The starting design is an 84-residue minibinder that lays three strands and part of a helix against a bacterial methylmalonyl-CoA epimerase.

Target sequence: MITALDHIAIAVPDLEKSIKRFMDDFGLTFDGTEDVIAAKTSTAFFPVPPTNIELVHPLNGDGPIAGYLEKKGGGLHHLCFRSDNIEEDVERLTAKGYQFLGDAPSPGAHGSKVIFIHPKSCDGVLIEINQPADSH

Starting binder sequence: SSLSIRYVEDLEDQLRRIAREFDPNAEVKIAVMEKGDWIGLMVDIFTDEDIGYVYHPFPKTQVTPEGLREVMRKVEEGVRAELQ

The binder's first strand runs past target A38, A39 and P64, with a backbone hydrogen bond from binder V32 to target A38. Binder F46 and I51 rest against the target helix bearing Y68 and K71, while binder M42, Y53 and Y55 gather around target L101.

All structures and effects on binding here are computed, not measured. Each variant is made from the working design, the best so far, and compared with it.

## Variant 1

Q: Does K29T+A31G make the binder–target association less stable?

A: Yes, it is predicted to be less stable, and the changes are dropped. On the first strand, binder K29 forms a salt bridge with target D62, and binder A31 nestles against target A39 and P64. Threonine removes the charge and glycine the methyl group. Either loss could matter, but the variant cannot be placed reliably on the target.

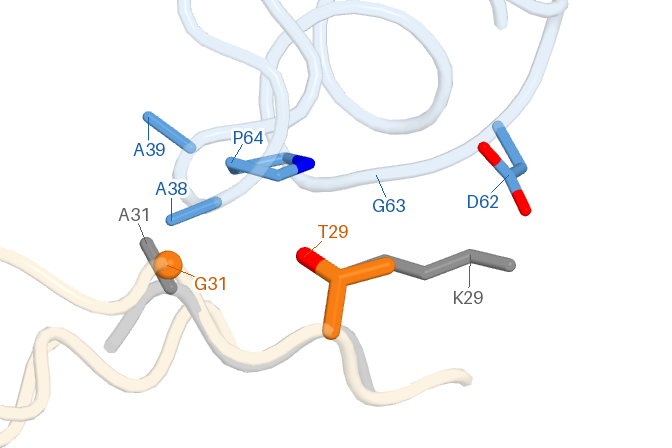
K29T+A31G near target A39, D62 and P64, with old side chains gray, new ones orange and target residues blue. Here and below, any dashes link polar atoms that lie close in one sampled model; the description keeps to bonds found in a majority of the models.

## Variant 2

Q: What does K35T+E82Q do to affinity for the target?

A: It leaves predicted affinity about the same, so neither change is kept. Binder T35, on the first strand, still touches target P107 and G108 and adds a hydrogen bond to the G108 backbone. Binder Q82, on the second helix, retains the hydrogen bond to target H118 but loses the packing against it.

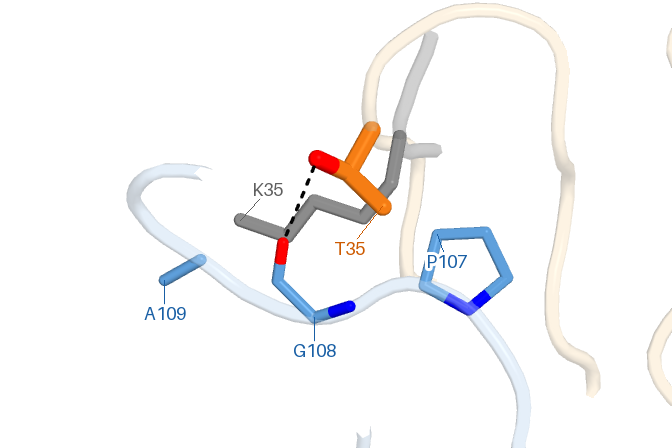
K35T beside target P107, G108 and A109.

## Variant 3

Q: Is M33Y+D44E affinity-enhancing, affinity-reducing or neutral?

A: Neutral in the prediction, and the working design stays. Binder Y33 reaches target A39, where methionine had no lasting contact. On the second strand, binder E44 meets target P64 as aspartate did, and binder F46 now touches that proline too. The added contacts bring no evident benefit.

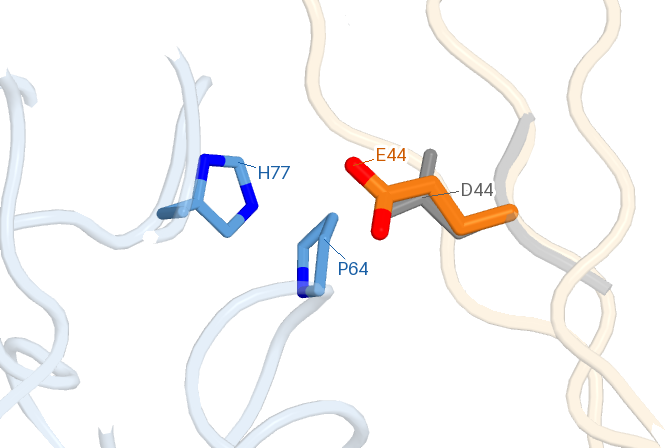
D44E beside target P64 and H77.

## Variant 4

Q: Suppose A31V+D50E is introduced. What happens to binding?

A: It is expected to weaken, and the pair is set aside. Branched valine may crowd the spot where binder A31 meets target A39 and P64, whereas binder D50, on the third strand, only grazes target K71. With no trustworthy model of the new complex, neither change can be singled out.

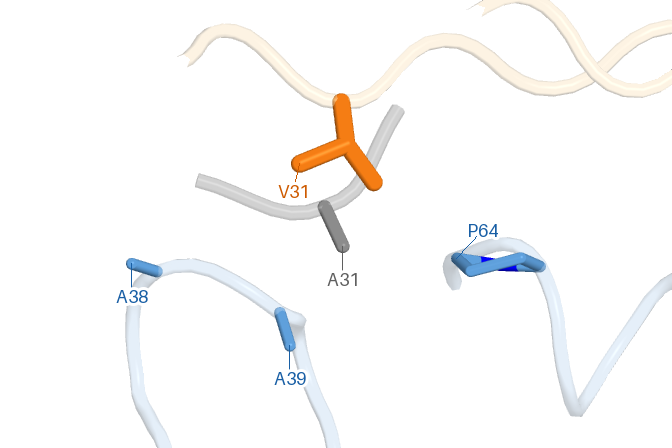
A31V beside target A38, A39 and P64.

## Variant 5

Q: How would you characterise the effect of Y53L+E82L?

A: Strongly unfavourable: predicted binding suffers greatly, and neither is kept. Binder Y53, on the third strand, lies against target L101, P119 and L126, and binder E82 hydrogen-bonds to target H118. Leucine offers neither the ring's reach nor a hydrogen-bonding side chain, a plausible cost, though the variant's placement is uncertain.

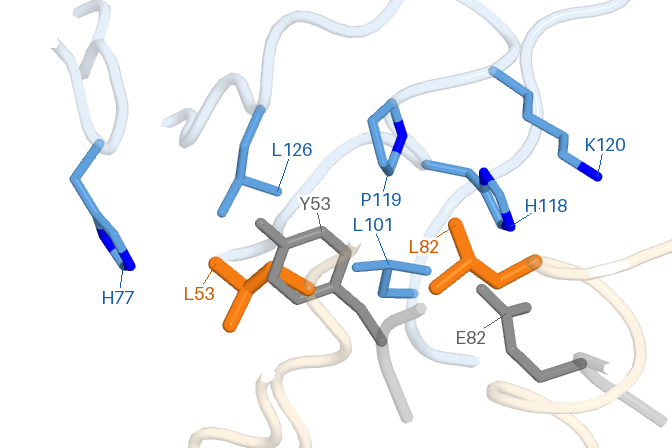
Y53L+E82L among target L101, H118, P119 and L126.

## Variant 6

Q: Does S2R make the association less stable?

A: No, computed stability is about the same, and the change is not adopted. Binder position 2 lies in a loop where neither serine nor arginine consistently reaches the target.

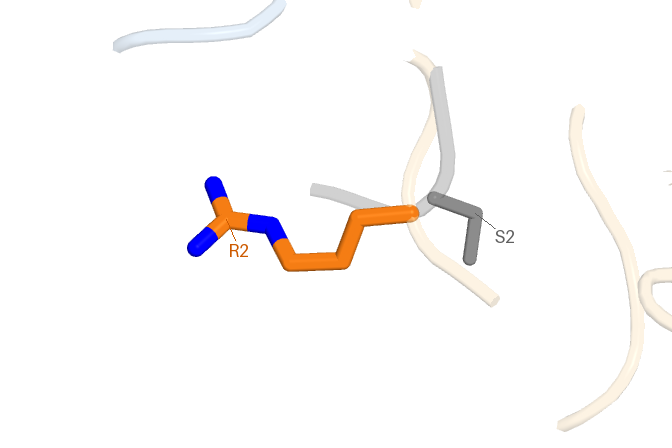
S2R, with no target residue near enough to draw.

## Variant 7

Q: What does Y55R do to affinity?

A: It raises predicted affinity, and R55 enters the working design. On the third strand, arginine keeps tyrosine's contact with target L101 but gives up the hydrogen bond to target S106. Its long hydrocarbon stem can lie against leucine, yet the contacts do not explain the gain.

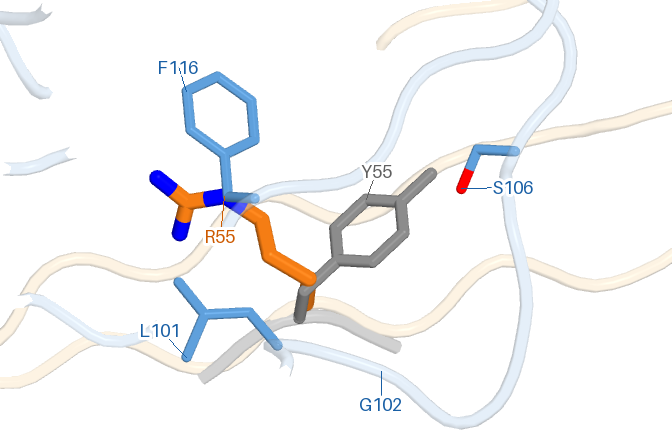
Y55R beside target L101, S106 and F116.

## Variant 8

Q: Does T47Y+R55Y count as affinity-enhancing, affinity-reducing or neutral?

A: Sharply affinity-reducing, by prediction, so it is discarded. Binder T47, on the second strand, hydrogen-bonds through its backbone to target K71, and binder R55 touches target L101. The new contacts cannot be established. Restoring Y55 undoes the previous gain, and a bulky ring at binder position 47 may add a penalty of its own.

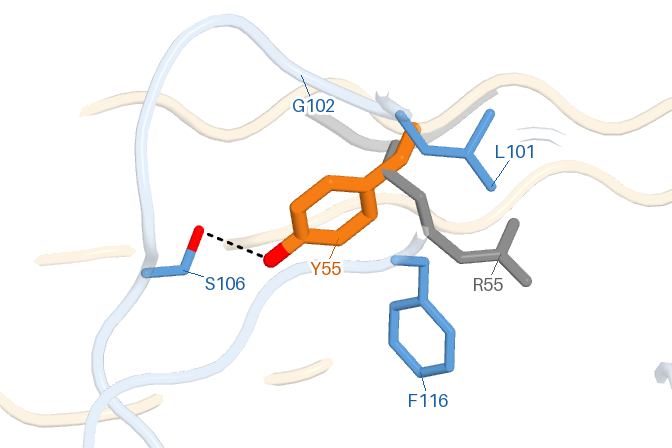
R55Y beside target L101, G102, S106 and F116.

## Variant 9

Q: Suppose the binder receives K29R+E82K. What happens to binding?

A: It is predicted to weaken greatly, and the working design stands. Arginine retains the charge that binder K29 offers target D62, but in a larger group. Lysine reverses the charge facing target H118. Either could upset a polar pairing, though no dependable structure emerges to show which.

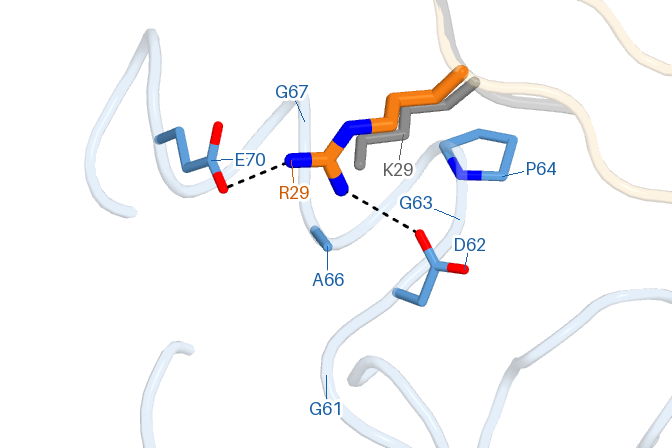
K29R beside target D62, G63 and P64.

## Variant 10

Q: How is the effect of K35Y+E49D best described?

A: Favourable: modelled binding improves, and both changes carry forward. Binder Y35 covers target P107, G108 and A109, as lysine does in the working design. Binder loop residue 49 only brushes target K71, before and after. A flat ring may suit that stretch of small residues better, but this variant does not separate the changes.

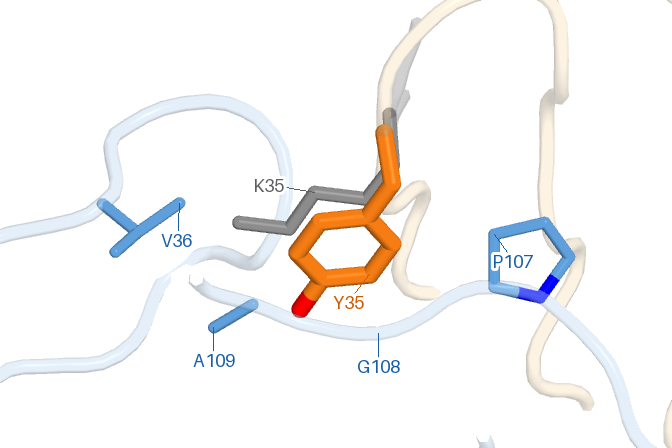
K35Y beside target V36, P107, G108 and A109.

## Variant 11

Q: Does F46M+R55E make the association less stable?

A: Yes, far less stable in the prediction, and both are rejected. Binder F46 sits against the target helix at G67, Y68 and K71, where flexible methionine may replace a ring poorly. Glutamate puts a shorter, negative side chain at the position facing target L101. Both explanations are tentative, since the bound arrangement is unresolved.

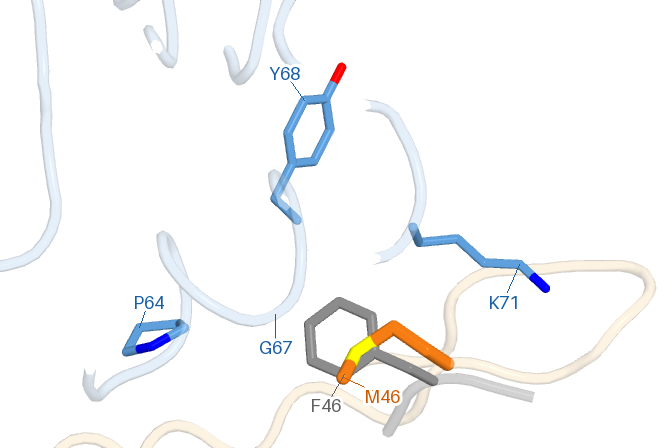
F46M beside target P64, G67, Y68 and K71.

## Variant 12

Q: What does M33R+R55Y do to affinity?

A: It raises computed affinity, and both join the working design. Binder M33 by now touches target V36 and A39, and arginine keeps only A39. Binder Y55 meets target F116 as well as L101. Elsewhere, binder M42 regains those same target residues, and binder F46 reaches target P64. Fuller hydrophobic packing may explain the gain, but tyrosine cannot simply take the credit, because arginine outperformed it when position 55 alone changed.

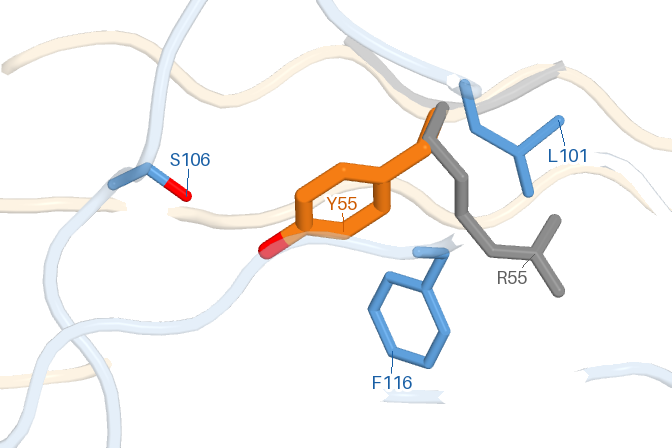
R55Y beside target L101, S106 and F116.

## Variant 13

Q: Would you class A31R+E82Q as affinity-enhancing, affinity-reducing or neutral?

A: Strongly affinity-reducing, as computed, and it is not retained. The variant finds no convincing placement. Binder Q82 was tolerated opposite target H118 in variant 2, so suspicion falls on arginine, which is probably too large for alanine's place against target A39 and P64.

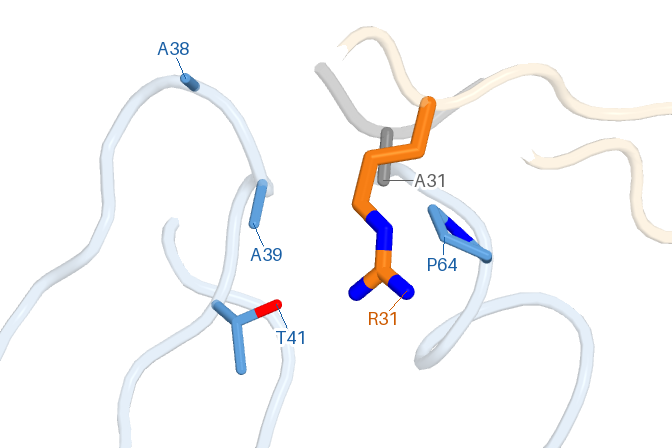
A31R beside target A38, A39, T41 and P64.

## Variant 14

Q: Suppose G40S is introduced. How does binding respond?

A: It is expected to improve, and S40 is kept. Neither residue at this second-strand position holds a contact with the target, but binder Y55 recovers its hydrogen bond to target S106. Serine is less flexible than glycine and may help indirectly by steadying the strand.

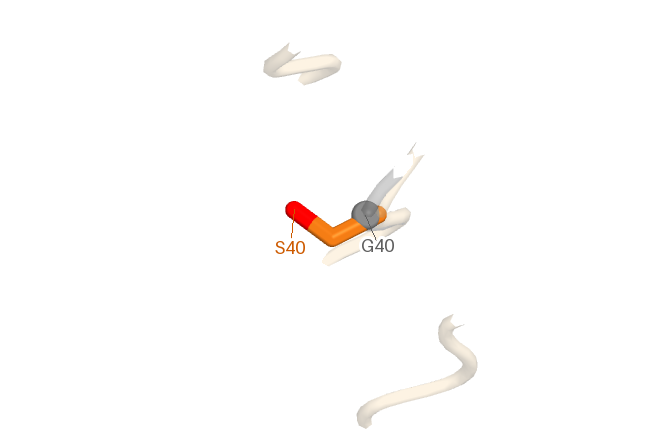
G40S, with no target residue close enough to show.

## Variant 15

Q: How would you characterise the effect of W38M+D48W?

A: Very unfavourable: predicted binding falls steeply, and both are dropped. Binder M38, on the second strand, still touches target P107, and binder loop residue W48 preserves the backbone hydrogen bond to target K71. Binder F46 loses target P64. These modest differences hardly explain the fall, though losing a broad ring against proline or adding bulk to the loop could contribute.

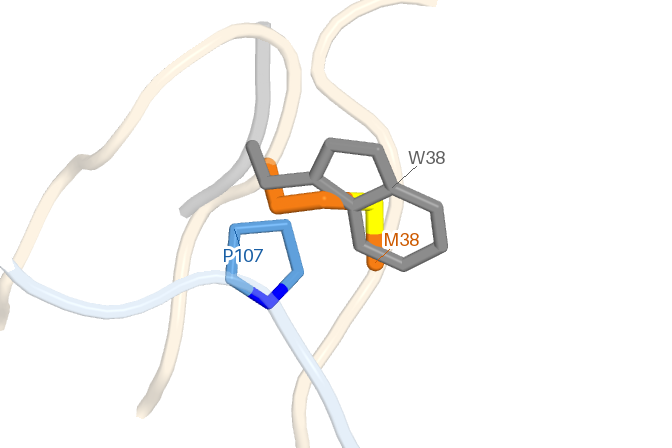
W38M beside target P107.

## Variant 16

Q: Does R33Y+D44W make the association less stable?

A: Yes, modelled stability declines, so the working design stays. Binder Y33 keeps arginine's contact with target A39. Binder W44 extends beyond aspartate's partner, target P64, to target H77 and L126, while binder Y53 loses L126. Tryptophan may be displacing a useful contact to make its own.

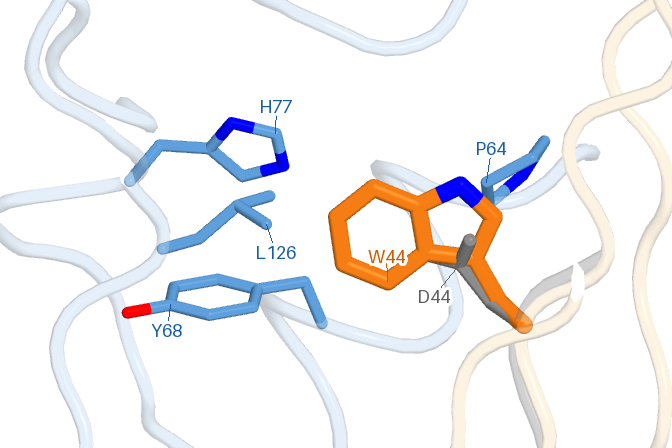
D44W among target P64, Y68, H77 and L126.

## Variant 17

Q: What does Y35S do to affinity?

A: It lowers predicted affinity, and binder Y35 remains. Serine still touches target P107 and G108 and hydrogen-bonds to the G108 backbone, but no longer reaches target A109. This single change suggests that broad coverage is worth more here than the hydrogen bond.

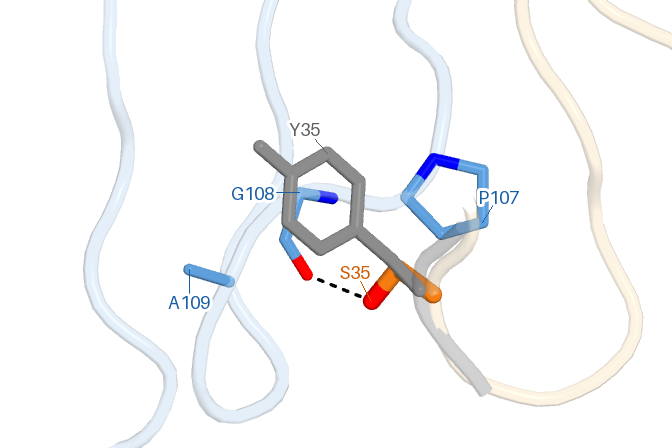
Y35S beside target P107, G108 and A109.

## Variant 18

Q: Is A31G affinity-enhancing, affinity-reducing or neutral?

A: Neutral, by prediction, and alanine stays. Its snug contact with target A39 and P64 dwindles to a graze with glycine, and binder F46 loses P64, at little apparent cost. This points to K29T as the likelier problem in variant 1, although the surrounding design has since changed.

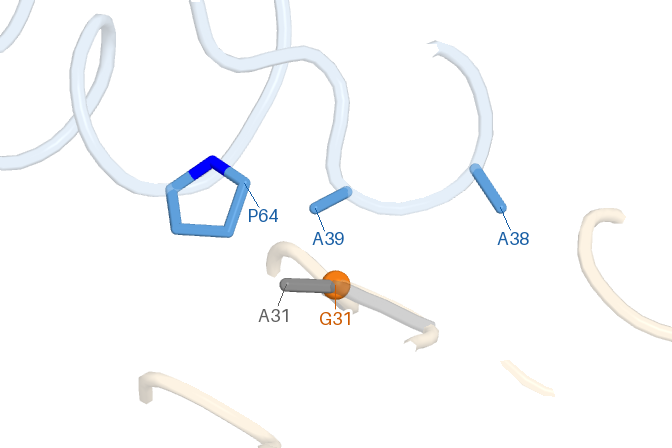
A31G beside target A38, A39 and P64.

## The resulting design

The best design is variant 14, which differs from the start by M33R+K35Y+G40S+E49D. It is predicted to bind far better than the starting design, and its interface is modelled with confidence.

Final binder sequence: SSLSIRYVEDLEDQLRRIAREFDPNAEVKIAVREYGDWISLMVDIFTDDDIGYVYHPFPKTQVTPEGLREVMRKVEEGVRAELQ

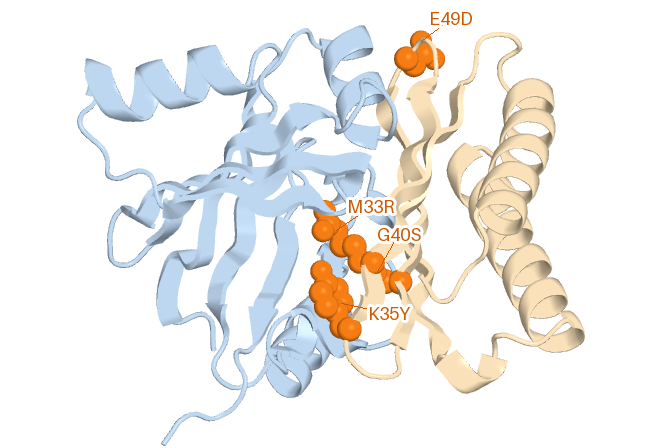
The whole final complex, with the target pale blue, the binder pale orange and the side chains that differ from the start as orange spheres.

## What this target wants

The predictions favour broad side chains over the target's P107–A109 stretch. Tyrosine beats serine at binder position 35, and binder W38 lies against the same proline. They also favour keeping binder F46 against the target's G67–K71 helix and binder Y53 against target L101, P119 and L126, although W38, F46 and Y53 were each changed only alongside another residue. Binder position 55 accommodates tyrosine or arginine against target L101, and serine is preferred to glycine at binder position 40.

The favoured design retains polar links from binder K29 to target D62 and from binder E82 to target H118. Its backbone bonds to target A38 and A39 at binder V32, and to target K71 at binder T47 and D48.

Paired changes suggest avoiding anything larger than alanine at binder position 31, bulky rings at 44, 47 and 48, glutamate at 55, and leucine or lysine at 82. Extra contacts alone do not assure better predicted binding, particularly when they displace existing packing.